Fitting a nanobody to the strand and helix of a STAS domain

This site asks a binder to do two kinds of chemistry at once: satisfy the backbone hydrogen bonds of a strand edge, and fit a nearby helical surface that mixes charged and nonpolar groups. The target is a STAS domain-containing protein from Gallaecimonas, and the binder is a nanobody. Nothing here is measured; every structure and every effect on binding is a prediction.

Target: MERISLPQRLTVAQTPELWGSWKGFQKQELVVDVKDVHQVDVAGLQLLLKLKLANQLTWEAHSDALYQAASLAGVEAMLALPGQQEGQS

Starting nanobody: QVQLVESGGGVVQTGDSLMLSCTVSGHTISTNAAGWFRQTPRKQREFVAAIIGRDGGKIYGNSVKGRFTVSRDNAKNMVYLRMNSLKPEDTAVYFCAVSDTTEGPKTREEEYDYWGQGTQVTVSS

Co-folded model of the target and the binder:
Amino acid sequence: MERISLPQRLTVAQTPELWGSWKGFQKQELVVDVKDVHQVDVAGLQLLLKLKLANQLTWEAHSDALYQAASLAGVEAMLALPGQQEGQS
Amino acid sequence: QVQLVESGGGVVQTGDSLMLSCTVSGHTISTNAAGWFRQTPRKQREFVAAIIGRDGGKIYGNSVKGRFTVSRDNAKNMVYLRMNSLKPEDTAVYFCAVSDTTEGPKTREEEYDYWGQGTQVTVSS
């Protein structure tokens, strides 16, 4: 089970290179550490969705930037990001 | 020609920290992948950590569980492995490696094109 530490920026400028590496992870259990993420765009969110679709992800730590970008783009539930778990069901 | 030279190995006690360095010559590491593997006599070379591409995404093997940090200094063309909370099972020869590409997960030794000769780390109780 490998661990991936996300870079500070997860945007269209970073995603082609990261995907070149990450596309080789298939059917793995991965821990993804988000603590350093400060800037995210839609390309970065799509990259994380692709990684999650191919593997079993466990998120580690918290990033306000990642959580808010995922919420605004409507993919928070699809990513299963640990976030504000107030009021539950 | 591409040469990788590891340094910083030695004998330390359980719980200590140690930092390994890898000096890379003949190749630029800022846009490629660089990684660390380790070898004990009885086992295959085990993936430890990698740092990938211009923005420095990092991948770690399960056995190090947040105790190790890979980093690099692009200006000096050096790769580092900071090892904290060392345990006797971390005893191994540590190798740095560099790949010509950033393609693939970089957790397997066949994905690396250049290798150092290794530095011994011994952790005693």

Numbering is sequential along each chain, not by an antibody scheme. Residues I mention above 50 are the nanobody's, and the rest are the target's. Initially, CDR2 and the adjoining framework pair with the target's strand at Arg3 and Ser5, while CDR3 lies across the helix toward Phe25. Each variant is made from, and compared with, the best design so far, which I call the working design.

We begin with tyrosine in place of Asp55 and aspartate in place of Glu103. Asp55, in CDR2, rests on the target's Gln14 near the like-charged Glu17; Glu103, in CDR3, touches Gly20 and forms a salt bridge with Lys23. I read the pair as a predicted loss for binding. No reliable pose emerges. Aspartate may be too short to reach Lys23, or tyrosine too bulky, but I cannot separate the two.

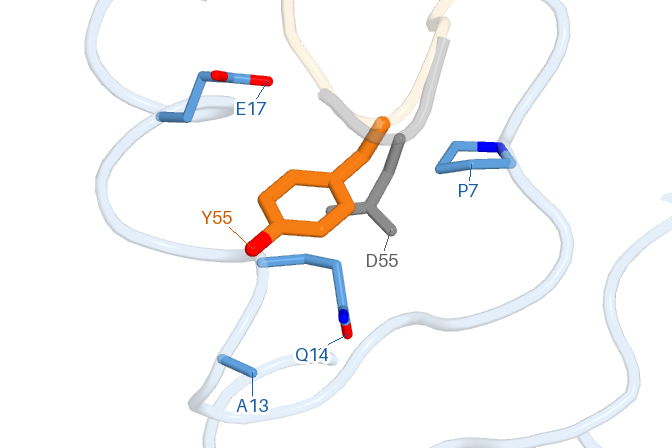
Tyrosine in place of Asp55 near the target's Gln14 and Glu17, with the old side chain gray, the new one orange and target residues blue. The close-ups each come from a single predicted structure, whose polar contacts are dashed; the text counts only contacts that most of the models share.

Next is glutamine in place of Gly104, a CDR3 residue whose backbone hydrogen-bonds to the target's Gly20 and Ser21. The computed association is far weaker than the working design's, and the complex has no dependable geometry. I suspect a backbone this close to the helix leaves no room for a side chain.

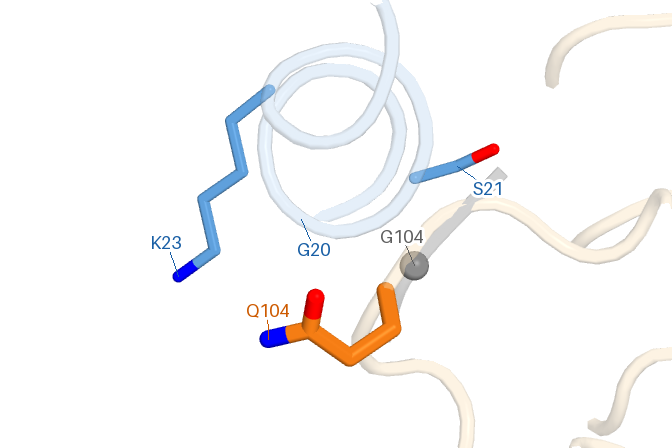
Glutamine in place of Gly104, overlaid on the earlier pose beside the target's Gly20, Ser21 and Lys23.

Now take lysine in place of Asp55, beside Gln14 and Glu17, with tyrosine in place of Pro105, which lies against the target's Gly24 and Phe25. Binding is predicted to be much poorer, with the nanobody's placement uncertain. Losing proline could loosen CDR3, though the charge reversal could equally be responsible.

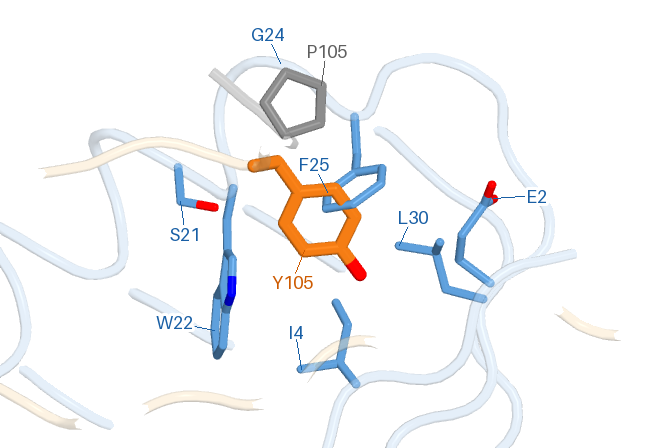
Tyrosine in place of Pro105, overlaid on the earlier pose near the target's Gly24 and Phe25.

Phenylalanine in place of Gly57 changes a CDR2 position that only grazes the target's Ser5 and Leu18. This variant is predicted to engage the target more strongly. The ring settles against Pro7, Leu18, Ser21 and Trp22, while the nanobody's Ile52 loses contact with Ser21. It probably fills a largely nonpolar hollow that glycine leaves empty. Phe57 joins the working design.

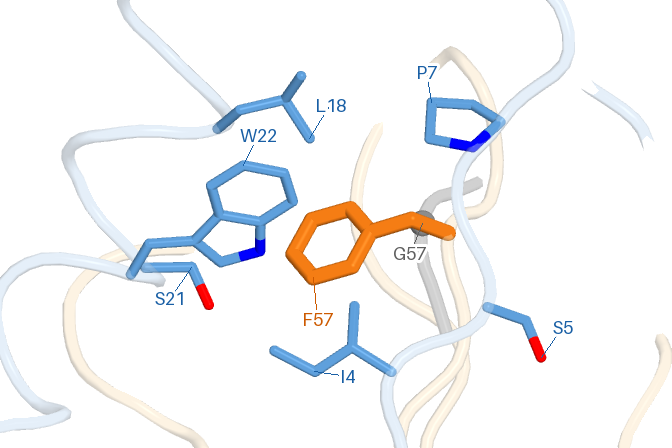
Phenylalanine in place of Gly57 among the target's Pro7, Leu18, Ser21 and Trp22.

Then comes lysine in place of Arg54, which has a backbone hydrogen bond with the target's Glu17, plus alanine in place of Glu103, the partner of Lys23. Modelled binding appears sharply diminished, and no convincing pose remains. Alanine cannot make the salt bridge, which may matter, but the lysine is untested alone.

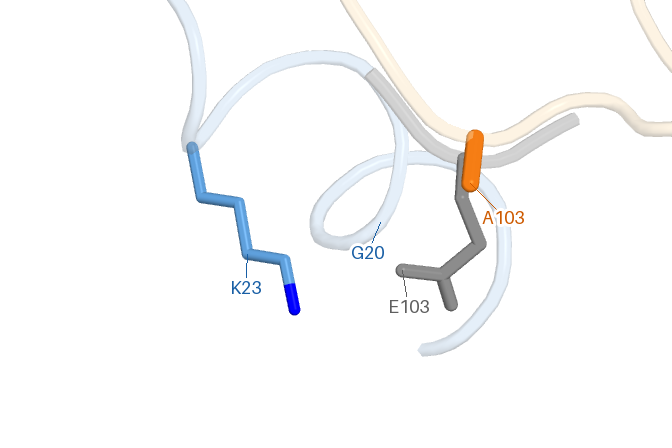
Alanine in place of Glu103 near the target's Gly20 and Lys23.

Leucine in place of Phe57 alters the hollow by Leu18 and Trp22, and glutamate in place of Gly104 alters the backbone contact with Gly20 and Ser21. I would mark this as a far worse binder by prediction. Its position on the target is unresolved. Given the glutamine result, crowding at 104 could suffice, so we learn little about leucine.

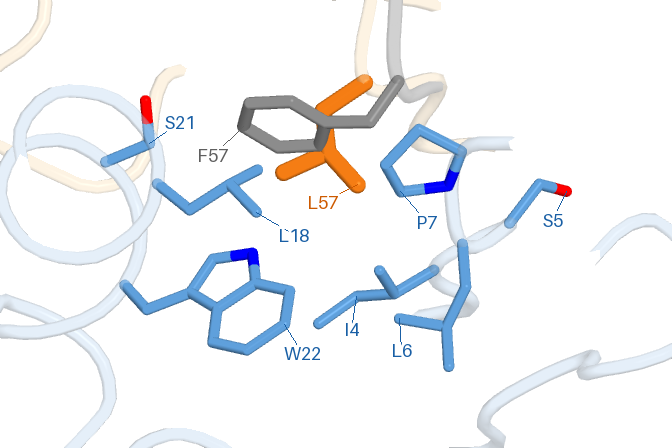
Leucine in place of Phe57 near the target's Pro7, Leu18 and Trp22.

Another pairing puts isoleucine in place of Phe57, in the same hollow, and tyrosine in place of Glu103, opposite Lys23. As I see it, this is a large predicted loss. There is no trustworthy pose to inspect, but a broad ring and a negative charge disappear together, and either could count.

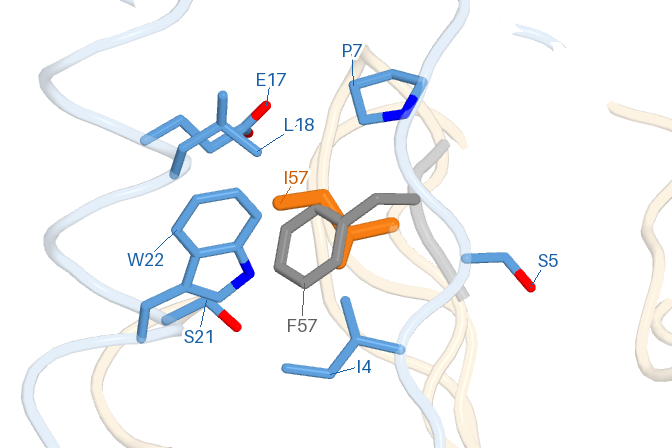
Isoleucine in place of Phe57 near the target's Pro7, Leu18 and Trp22.

Histidine in place of Thr102 changes a CDR3 residue resting on the target's Glu17. The modelled attachment is weaker than the working design's. Histidine still touches Glu17, and the nanobody's Asn62 gains a backbone hydrogen bond to Met1, but the Glu103 salt bridge with Lys23 is gone. Perhaps the larger side chain nudges the loop out of position.

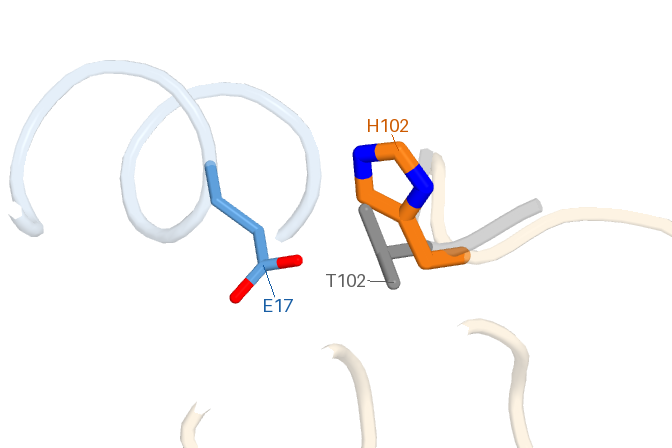
Histidine in place of Thr102 beside the target's Glu17.

Consider valine in place of Ile59, in CDR2, with isoleucine in place of Thr107, in CDR3. Both old residues touch the target's Phe25, and Thr107 also touches Glu2. Binding is expected to be much better. Both new residues contact Glu2 and Phe25, and the nanobody's Arg54 gains a salt bridge with Glu17. Trading a hydroxyl for hydrocarbon while trimming a neighbor may improve the fit around Phe25, though neither mutation can claim the credit alone. Both are carried forward.

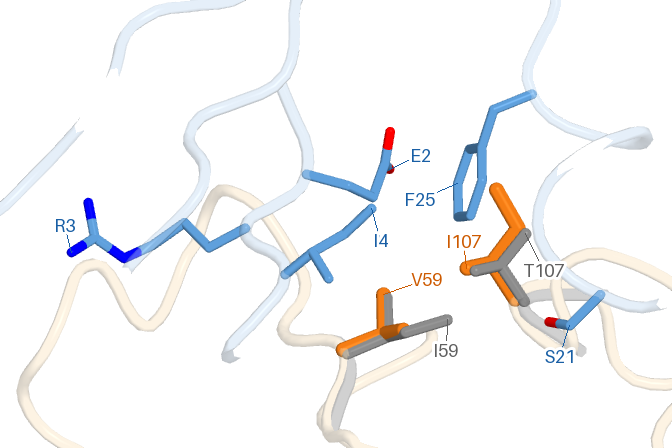
Valine in place of Ile59 and isoleucine in place of Thr107 around the target's Glu2 and Phe25.

Along the paired strand, we have tyrosine in place of Lys58, which touches the target's Ser5 and bonds to it backbone to backbone, and glycine in place of Val59, which contacts Glu2 and Phe25. In the prediction, this variant holds the target far less strongly and finds no settled pose. Glycine removes packing and favors strands poorly, although tyrosine may contribute too.

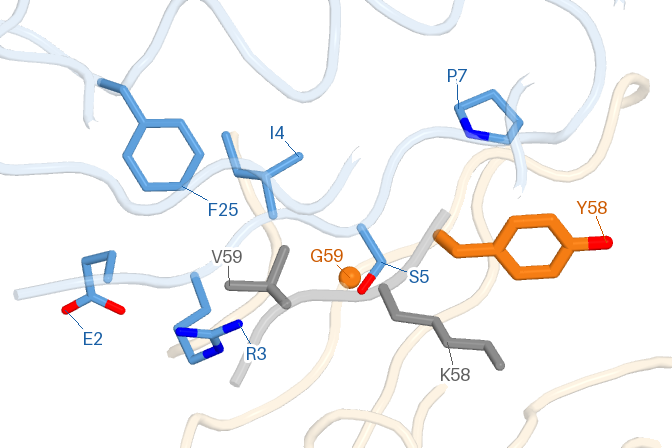
Tyrosine in place of Lys58 and glycine in place of Val59 near the target's Glu2, Ser5 and Phe25.

In the working design, Asp55 now touches the target's Pro7 and Gln14 and forms a salt bridge with Arg9. With glutamine in place of Asp55 and asparagine in place of Lys58, opposite Ser5, computed binding appears greatly reduced. Gln55 keeps the packing without the salt bridge; Asn58 keeps the backbone bond but loses the packing on Ser5. Those modest differences don't clearly explain so large a drop.

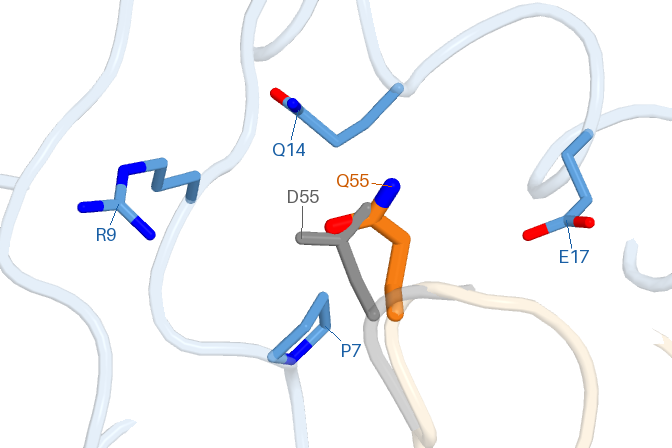
Glutamine in place of Asp55 near the target's Pro7, Arg9, Gln14 and Glu17.

Lysine in place of Asp55, this time alone, reverses the charge facing the target's Arg9. My note on it reads: predicted to be a much worse binder. No credible pose is found. A long, positive side chain probably fits poorly by Pro7 and Gln14 and is repelled by Arg9.

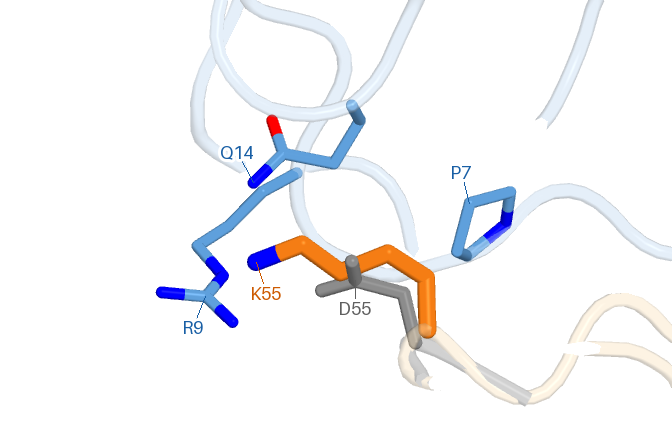
Lysine in place of Asp55, overlaid on the earlier pose near the target's Pro7, Arg9 and Gln14.

Asparagine in place of Asp55, again the partner of Arg9, comes with leucine in place of Lys58, against Ser5. To my eye, the prediction is a major loss. Leu58 preserves the Ser5 contacts, and Asn55 touches Gln14 and hydrogen-bonds to Glu17. However, neither Asn55 nor Phe57 now reaches Pro7, and the salt bridges to Arg9 and Glu17 are gone. CDR2 may have shifted, through either mutation.

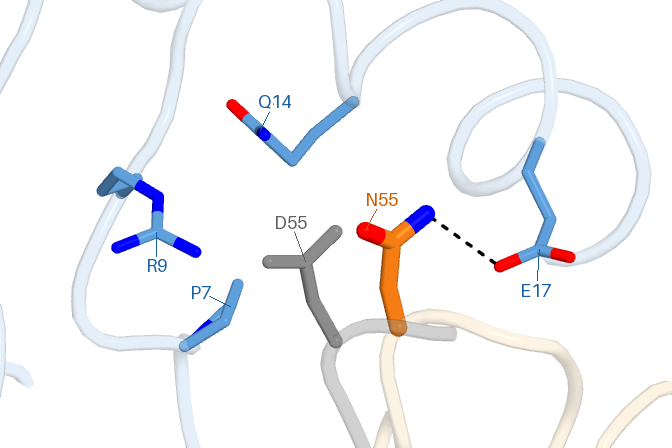
Asparagine in place of Asp55 near the target's Pro7, Arg9, Gln14 and Glu17.

Lysine in place of Arg54, which has both a hydrogen bond and a salt bridge to Glu17, is combined with asparagine in place of Phe57, the ring in the hollow. The predicted interaction is far weaker than the working design's, with no well-defined pose. A small polar amide seems ill suited to Leu18 and Trp22, but the lysine's share is unknown.

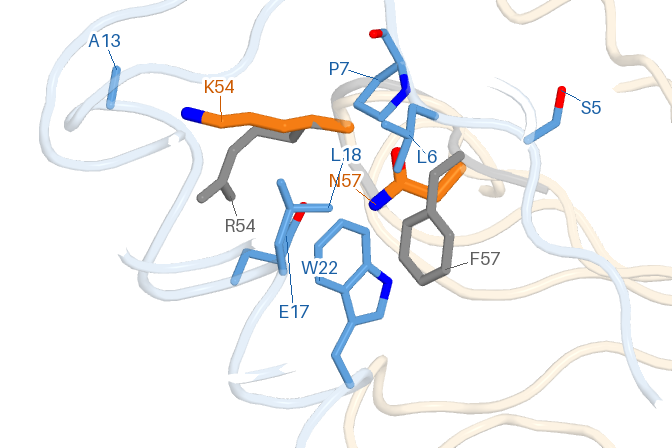
Lysine in place of Arg54 and asparagine in place of Phe57, overlaid on the earlier pose near the target's Glu17, Leu18 and Trp22.

Tryptophan in place of Gly53 changes a CDR2 residue that just brushes the target's Glu17. Binding is expected to be much poorer. The indole lies against Glu17, but Arg54 loses its backbone hydrogen bond there, Thr102 loses its contact with the same residue, and Asp55 leaves Pro7. The ring seems to displace its neighbors instead of filling a vacancy.

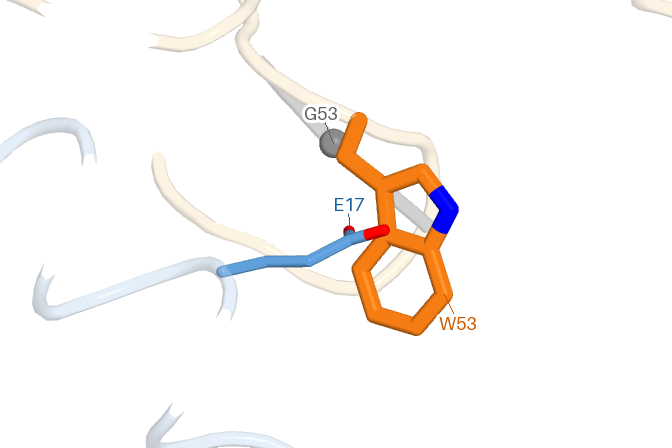
Tryptophan in place of Gly53 beside the target's Glu17.

Threonine in place of Asp55 changes the residue touching Pro7 and Gln14 and paired with Arg9. This variant grips the target more strongly in the model. Thr55 keeps that packing, adds Leu18, and hydrogen-bonds to Glu17, including through backbone. Both the Arg9 salt bridge and that between Arg54 and Glu17 are lost, as are Val59's contact with Phe25 and Thr102's with Glu17. Since asparagine also bonds to Glu17, I suspect threonine's advantage is its compact, branched fit against Pro7 and Leu18. Thr55 is kept.

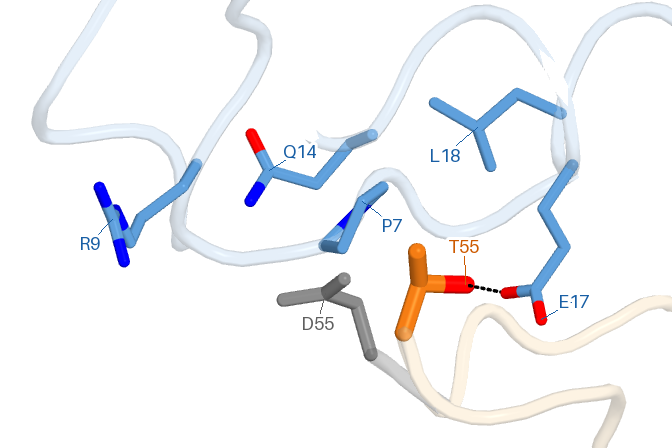
Threonine in place of Asp55 among the target's Pro7, Gln14, Glu17 and Leu18.

With tyrosine in place of Ile107, which lies against the target's Glu2 and Phe25, predicted binding appears heavily diminished. Tyrosine touches the same residues, but the nanobody's Pro105 loses Phe25. The larger ring probably crowds this shared patch.

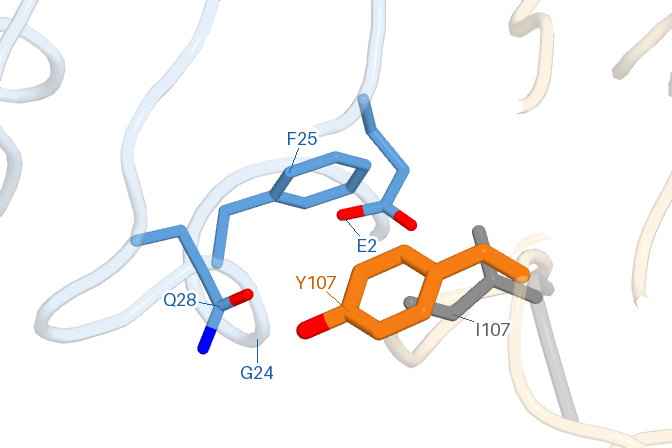
Tyrosine in place of Ile107 near the target's Glu2, Gly24 and Phe25.

The best design overall carries Thr55, Phe57, Val59 and Ile107. It is predicted to bind far better than the starting nanobody, and its interface is modelled with confidence.

Final nanobody: QVQLVESGGGVVQTGDSLMLSCTVSGHTISTNAAGWFRQTPRKQREFVAAIIGRTGFKVYGNSVKGRFTVSRDNAKNMVYLRMNSLKPEDTAVYFCAVSDTTEGPKIREEEYDYWGQGTQVTVSS

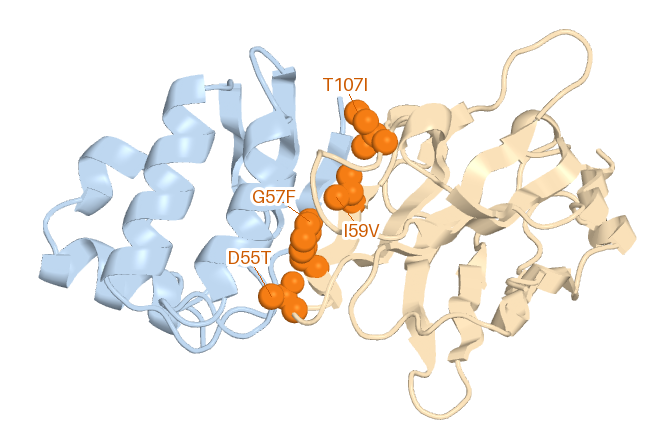
The whole final complex, with the target pale blue, the binder pale orange and side chains that differ from the start as orange spheres.

The predictions favor a binder that pairs its backbone with the target's strand, through Lys58 and Tyr60, and fits side chains closely around that anchor. They favor an aromatic ring at 57 for the hollow by Pro7, Leu18 and Trp22, and a compact threonine at 55 that combines packing with hydrogen bonds to Glu17. Branched aliphatic residues at 59 and 107, judged as a pair, suit the Glu2 and Phe25 patch, and glycine at 104 lets the backbone meet the helix. Arg54, Pro105 and the Glu103 salt bridge to Lys23 look worth keeping, though none of these residues is mutated alone. The things to avoid are added bulk at 53, 102 and 104, a large ring at 107, and a long, positive side chain at 55.